Design review of a helical minibinder for a DsbD N-terminal domain

The site posed a problem of mixed chemistry: leucines, a phenylalanine and a pair of cysteines lay among charged and polar residues, so a binder had to cover nonpolar surface without stranding its polar neighbors. The target was the thiol:disulfide interchange protein DsbD N-terminal domain-containing protein of Enhygromyxa salina. All structures and outcomes here were computed, and none was measured.

Target sequence: MAGPKHWRAGAVLLGLAIGLGGAQLETAHAEGDVDEPITAQVRALPVPTLAPGQTSELSLVLLEAPERELPLLTRVQPSELALVENRLGWSAVVDPLAVQPRLRVPIKAPAVPGSYEVRASVDYFVCSEQWCRAKHGELRWTLVVAEPVSL

Starting binder, 93 residues: NEDDADLGPGPAGQILRDMRRLQRRLRNLEQQEREGIEAQRQLAAEAAAAGNASEDLQSYFADQASIGQRFLEWNKRQRVKTRAQLAILDLLS

A model of the two together, with the target as the first chain:
């Protein structure tokens, strides 16, 4: 389920903050259906099937190297999974110096078997000597919770 | 790049190329500052229009405002550094 349209207005703000090098990436000042700012290059890693109540983690990979002196924020939307923290920054990154860093989201699987969707947004910056661009993206994990097979 | 190569060979030419590169960087940083300030204004207007929306939406606006403010602080530090570098090169030129 996509979030409310007003939530996406913040993505326009990030696009404006980084649009210096790329100039005008937004189409109009309409607050409702704001055009995509510079889209984050991220990938949600597949989640293995979990047992009910199993402690595990979700992973995403940033397909570019974010500017470490600037913020990195992943916001996980409320879901049926128990989360230790739903706002994750640089401390959740496995190796901040990696070319494609991985961020971990600790979770606990729901007690009820089933198929679940977890959505998140991610914000970060990419800079060169000549420009900085704020990146914003949304991603999702699909995970399956199933009783272990007794074999 | 090619335009900077016209500033001549050797160490004197390199100083001039470095100054021109840093001047471009400073102009870009100043433009990023202006855009960041405008983005913060727009975010504040959106937050005000949303009023006392859900706790989750309020938290989202706060995070976005914090991200923007930290960018502006970083940008100011970069501008100070770049101006200092230009001042040193100007003394050497």
């Amino acid at each position: 389920m996509a979030g409310p349209k007003h939530w996406r207005a913040g993505a326009v703000l990030l696009g404006l903050a980084i649009g210096l090098g790329g100039a005008q990436l937004e189409t109009a000042h309409a607050e409702g259906d704001v055009d995509e700012p510079i889209t984050a290059q991220v990938r949600a890693l597949p989640v293995p099937t979990l047992a009910p109540g199993q402690t595990s983690e979700l992973s995403l990979v940033l397909l570019e190297a974010p500017e470490r002196e600037l913020p990195l924020l992943t916001r996980v939307q409320p879901s049926e999974l128990a989360l230790v923290e739903n706002r994750l920054g640089w401390s959740a990154v496995v190796d901040p110096l990696a070319v494609q860093p991985r961020l971990r989201v600790p979770i606990k699987a729901p007690a009820v078997p089933g198929s679940y969707e977890v959505r998140a947004s991610v914000d970060y910056f990419v800079c060169s000597e000549q420009w900085c661009r704020a990146k914003h993206g949304e991603l999702r994990w699909t995970l399956v919770v199933a009783e272990p097979v007794s074999l | 790049n090619e335009d900077d190569a016209d500033l001549g060979p050797g160490p004197a030419g390199q100083i001039l190329r470095d100054m021109r590169r840093l001047q471009r960087r400073l102009r870009n940083l100043e433009q990023q500052e202006r855009e960041g300030i405008e983005a913060q204004r727009q975010l504040a207007a959106e937050a005000a229009a949303a009023g006392n929306a859900s706790e989750d939406l309020q938290s989202y606006f706060a995070d976005q405002a914090s991200i923007g403010q930290r960018f502006l602080e970083w940008n100011k530090r970069q501008r100070v550094k770049t101006r200092a570098q230009l001042a040193i090169l100007d003394l050497l030129s």

The binder's first helix lay along the target loop containing Glu129 and Gln130, and its second crossed the strands bearing target Leu73, Arg75, Asp123 and Phe125. Each trial changed binder residues in the reference, the best design up to that point.

Trial 1, p.Ala39Gly/p.Phe71Leu, came out far behind in the prediction. In the first helix, glycine gave up the alanine's contact with target Leu13. In the second, leucine still reached target Leu70 and Phe125, but the binder shifted and its Ile67 left target Asp123. A more flexible helix or the loss of aromatic bulk could have been responsible.

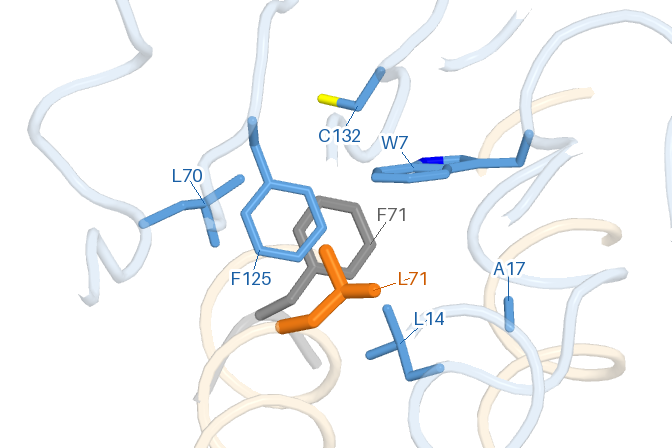
The p.Phe71Leu change near target Leu70, Phe125 and Cys132, with the old side chain gray, the new one orange and target residues blue. These views use one predicted model apiece and draw its polar contacts as dashes; the text counts only contacts that most of the models share.

Trial 2, p.Ile67Ala, was predicted to be very harmful. The isoleucine, on the second helix, had rested against target Pro71, Leu73, Asp123 and Phe125; with alanine, the binder could not be placed reliably. A methyl group was probably too small to fill this largely nonpolar patch.

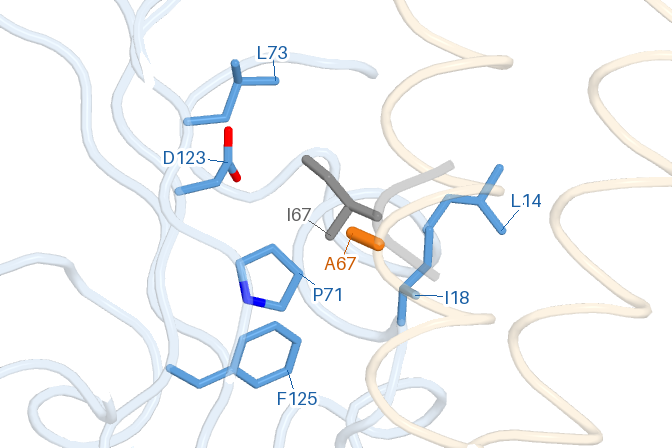
The p.Ile67Ala change with target Pro71, Leu73, Asp123 and Phe125.

In trial 3, p.Asp63Tyr/p.Trp74Arg was computed to be strongly unfavorable. Binder Asp63 had formed salt bridges with target Arg75 and Arg87, while binder Trp74 had covered target Leu70, Cys127 and Cys132 and hydrogen-bonded to Glu69. No dependable binding mode remained. Removing the acid or putting a charge in place of the indole might each have been enough.

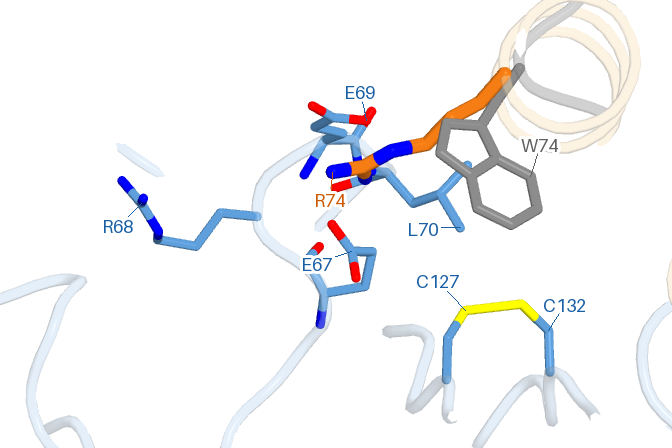
The p.Trp74Arg change, laid onto the earlier design's pose, with target Glu69, Leu70, Cys127 and Cys132.

Trial 4 introduced p.Asn28Tyr/p.Gln78Tyr and fell far behind in the prediction. Binder Asn28 had hydrogen-bonded to both the backbone and side chain of target Gln130. Tyrosine instead leaned on Gln130 and Trp131 and bonded to the target backbone at Cys132, and the binder moved. Position 78 only grazed target Glu69 before and after. The lost amide pairing was a plausible cause, though it was not isolated.

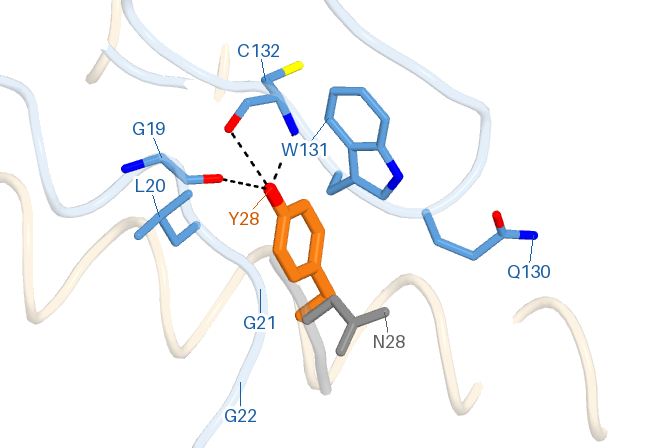
The p.Asn28Tyr change with target Gln130, Trp131 and Cys132.

Trial 5, p.Gly36Ala, came out ahead in the prediction and became the reference. The glycine, in the first helix, had made no lasting target contact. Alanine touched target Trp7, and a backbone hydrogen bond appeared between binder Arg25 and target Gln130. Alanine also suits a helix better than glycine, so it may have steadied this part of the binder.

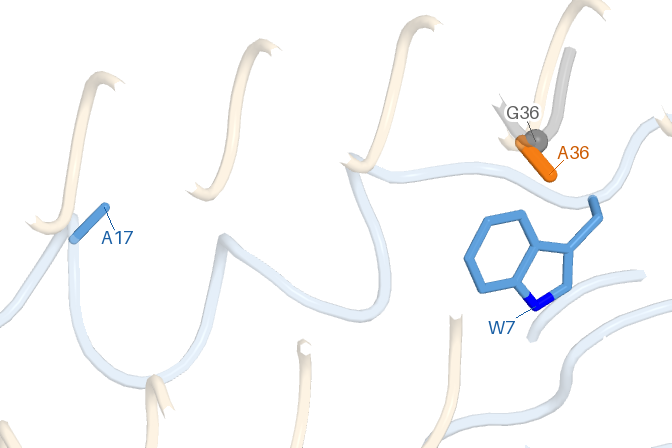
The p.Gly36Ala change with target Trp7 and Ala17.

Trial 6, p.Ala36Met, was predicted to be harmless but no improvement, so alanine stayed. Methionine lost the contact with target Trp7, the binder shifted, and its Gln32 no longer bonded to the backbone of target Cys132. The level result suggested that helix preference, which alanine and methionine share, mattered more here than touching Trp7.

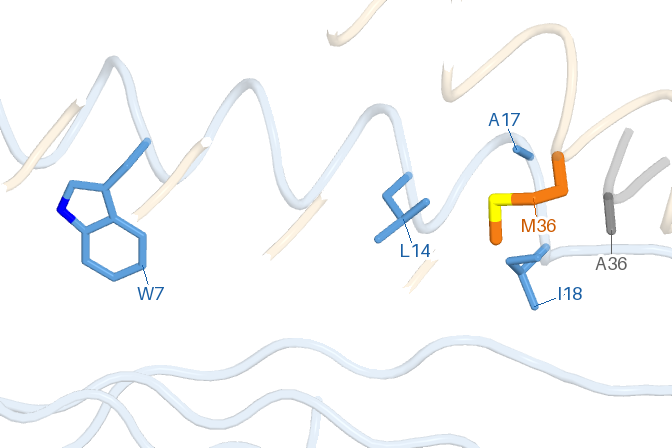
The p.Ala36Met change with target Trp7, Leu14, Ala17 and Ile18.

With p.Arg70Lys, trial 7 came out about even in the prediction and was not kept. Both side chains lay against target Pro71 from the second helix. That contact presumably used the aliphatic stem common to arginine and lysine.

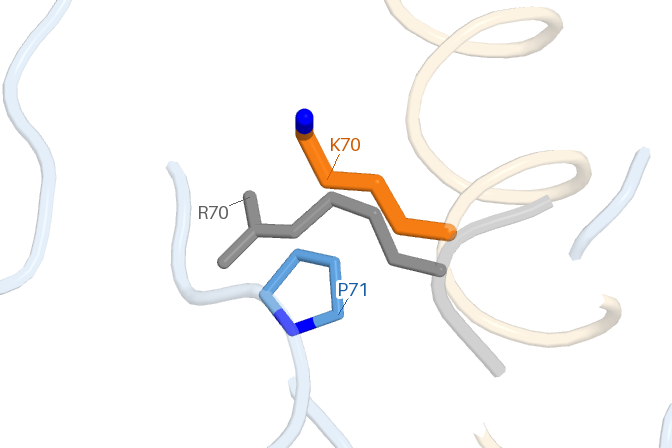
The p.Arg70Lys change with target Pro71.

For trial 8, p.Ile67Leu/p.Phe71Pro, the computed effect was highly unfavorable. The original binder residues had both met target Phe125, with Ile67 also on Leu73 and Phe71 on Leu70; the variant had no credible placement. Proline removes the aromatic ring and disrupts a helix, making it the likelier culprit, but leucine at 67 was not tested alone.

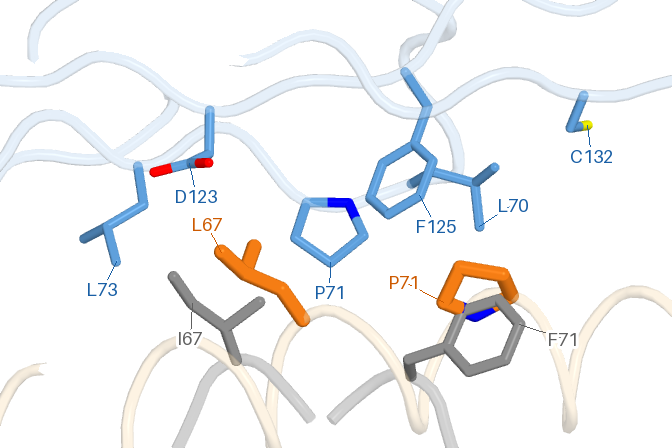
The p.Ile67Leu/p.Phe71Pro changes with target Leu70, Pro71, Leu73 and Phe125.

Trial 9, p.Arg24Tyr/p.Glu35Asp, was predicted to be harmful. Tyrosine settled against target Gln130, which the arginine had only brushed, and the shorter acid traded faint contact with target His6 and Trp7 for faint contact with Gln24. As the binder shifted, its Phe71 gained target Leu20, but its Asn28 lost the side-chain hydrogen bond to Gln130. The added packing apparently did not compensate.

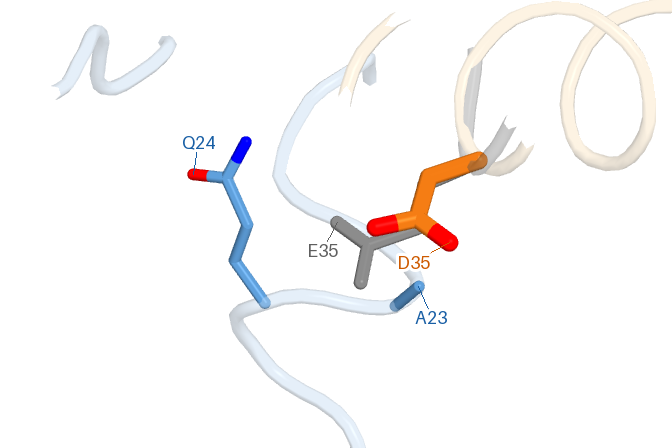
The p.Glu35Asp change with target Ala23 and Gln24, the old binder laid onto the new pose.

The change in trial 10, p.Asn28His, left the design far behind in the prediction. Histidine kept the hydrogen bond to the backbone of target Gln130 but only packed on its side chain. The binder moved, losing its Arg25 bond to Gln130 and its Tyr60 contact with target Arg75. Together with the tyrosine variant, this suggested that a ring could not reproduce the geometry of asparagine's small amide.

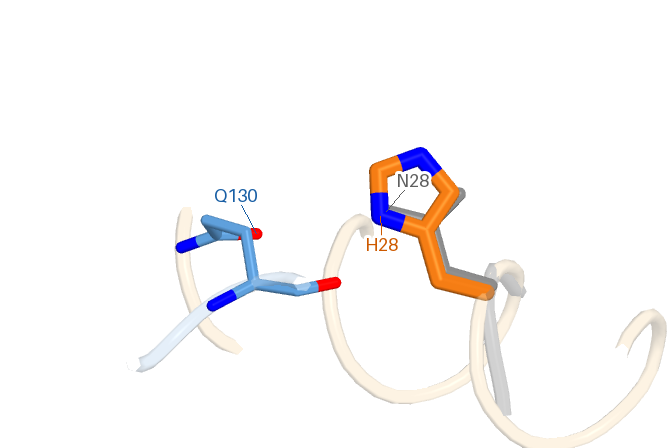
The p.Asn28His change with target Gln130, the old binder laid onto the new pose.

Trial 11, p.Asp63Met, was computed to be very unfavorable. The aspartate had touched target Leu73 while pairing with Arg75 and Arg87, and with methionine the binding mode became uncertain. A neutral side chain might suit the leucine but could not balance the arginines, which probably also contributed to the result with tyrosine.

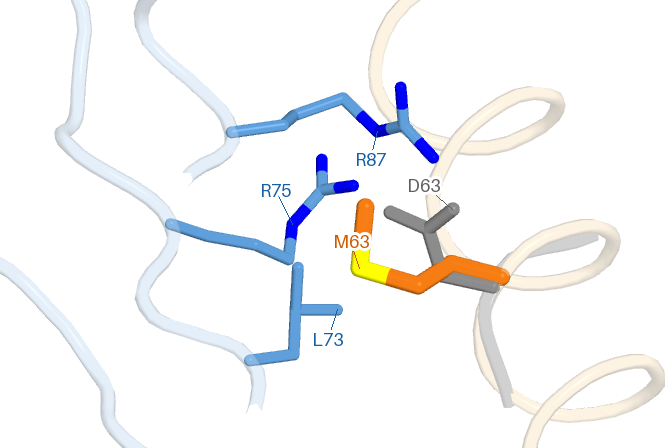
The p.Asp63Met change, laid onto the earlier design's pose, with target Leu73, Arg75 and Arg87.

In trial 12, p.Arg21Ser/p.Arg24Glu came out behind in the prediction. In the reference these first-helix arginines had only skimmed the target loop at Glu129 and Gln130, and their replacements only skimmed Gln130. The binder shifted, losing hydrogen bonds from its Asn28 to the Gln130 side chain and from its Gln32 to the target Cys132 backbone. Making the helix more negative near Glu129 may have disturbed it.

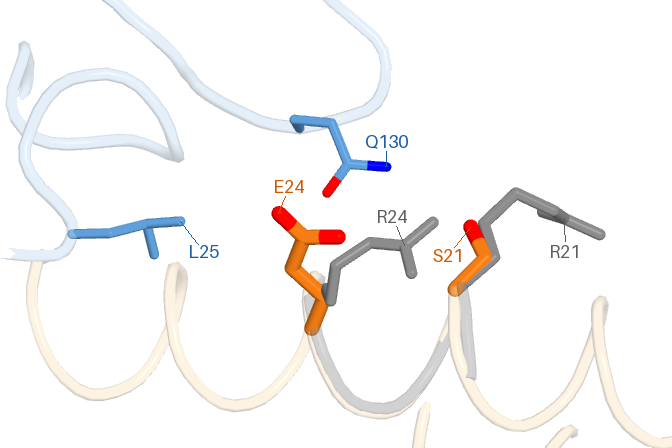
The p.Arg21Ser/p.Arg24Glu changes with target Leu25 and Gln130, the old binder laid onto the new pose.

Trial 13 combined p.Glu35Val/p.Gln78Tyr and was computed to be unfavorable. Valine packed against target Ala17 and Gly21, where glutamate had been only loosely near His6 and Trp7, and position 78 again just grazed target Glu69. In the shifted complex, binder Arg25 gained a salt bridge with target Glu129. These contacts did not explain the decline.

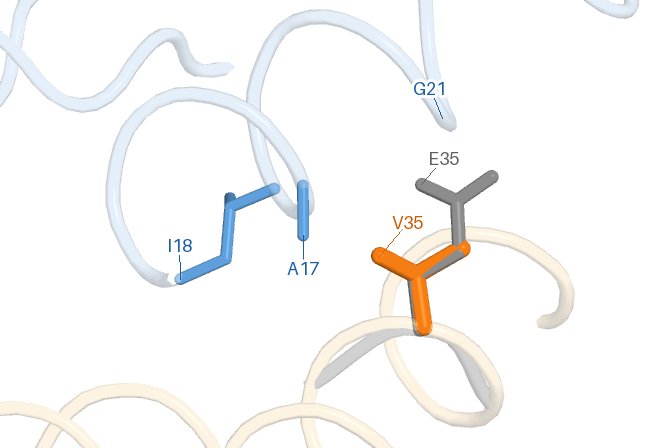
The p.Glu35Val change with target Ala17, Ile18 and Gly21, the old binder laid onto the new pose.

The prediction put trial 14, p.Ser59Gln/p.Asp63Glu, behind the reference. Glutamate preserved the salt bridges with target Arg75 and Arg87, but glutamine replaced the serine's hydrogen bond to Arg75 with packing on Arg87. The binder moved, and a backbone hydrogen bond between its Asp56 and Arg75 disappeared. Keeping the charge probably softened the loss, while either longer side chain could have spoiled the fit.

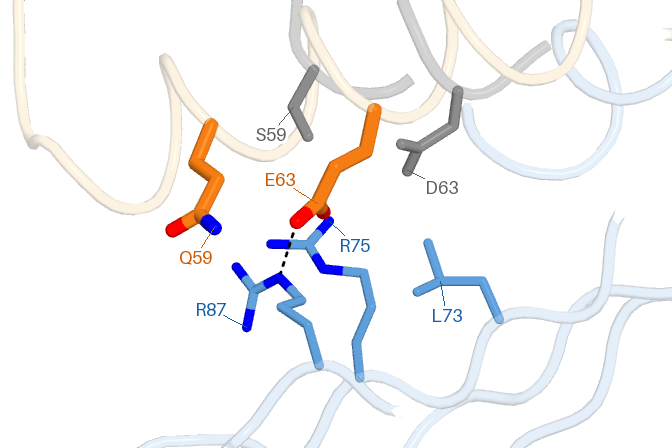
The p.Ser59Gln/p.Asp63Glu changes with target Leu73, Arg75 and Arg87.

Trial 15, p.Phe71Met/p.Gln78Asn, was predicted to be markedly harmful. Methionine still met target Leu70 and Phe125, and asparagine lost the glutamine's marginal contact with Glu69. The binder shifted, its Asn28 went from bonding with the target Gln130 side chain to merely touching it, and its Tyr60 left target Arg75. As with leucine, nonpolar contact without the flat ring may have been inadequate, although position 71 was never changed alone.

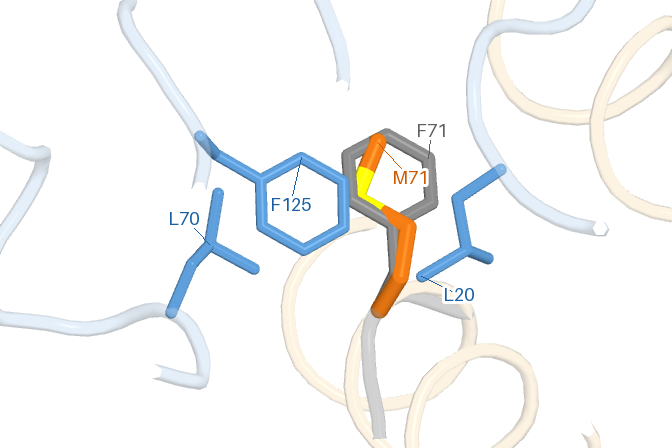
The p.Phe71Met change with target Leu20, Leu70 and Phe125, the old binder laid onto the new pose.

Trial 16, p.Glu30Gln/p.Gln64Met, was computed to be favorable, and both changes were kept. Position 30 made no persistent target contact either way. Binder Gln64 had lain against target Val12 in the reference, whereas methionine packed on Asp123. Hydrogen bonds from binder Arg25 to target Gln130 and from binder Gln32 to target Cys132 were lost. Methionine may have extended the nonpolar face beside binder Ile67, but removing the charge at 30 could also have helped.

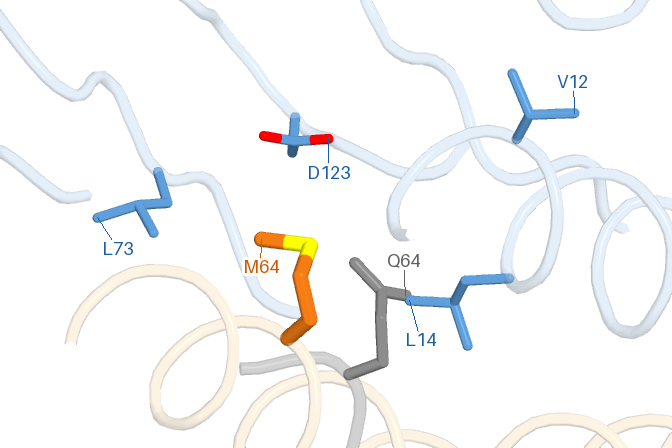
The p.Gln64Met change with target Val12, Leu14, Leu73 and Asp123.

The best design overall carried p.Glu30Gln/p.Gly36Ala/p.Gln64Met. It came out far ahead of the start in the prediction, with a confidently modelled interface.

Final sequence: NEDDADLGPGPAGQILRDMRRLQRRLRNLQQQEREAIEAQRQLAAEAAAAGNASEDLQSYFADMASIGQRFLEWNKRQRVKTRAQLAILDLLS

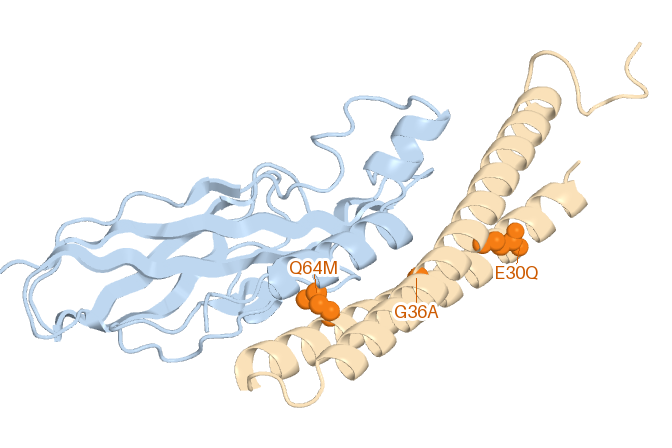
The whole final complex, with the target pale blue, the binder pale orange and the side chains that differ from the start as orange spheres.

The predictions favored a nonpolar ridge on the binder's second helix, flanked by well-matched polar groups. Binder Ile67 supplied bulk over target Pro71, Leu73 and Phe125. Binder Phe71 and Trp74 laid aromatic rings over target Leu70 and the cysteine pair, though the evidence for both came from combined changes. Binder position 63 called for an acid facing target Arg75 and Arg87, best as aspartate with Ser59 nearby, and position 28 for a small amide pairing with target Gln130.

Around that core, the predictions favored a helix-forming residue at binder position 36, accepted arginine or lysine at 70, and preferred Met64 and Gln30 as a pair. They argued against shrinking Ile67, neutralizing Asp63 or putting a ring at 28 and, less directly, against adding glycine or proline to the helices or stripping positive charge from beside target Glu129. New peripheral packing did not by itself signal better predicted binding.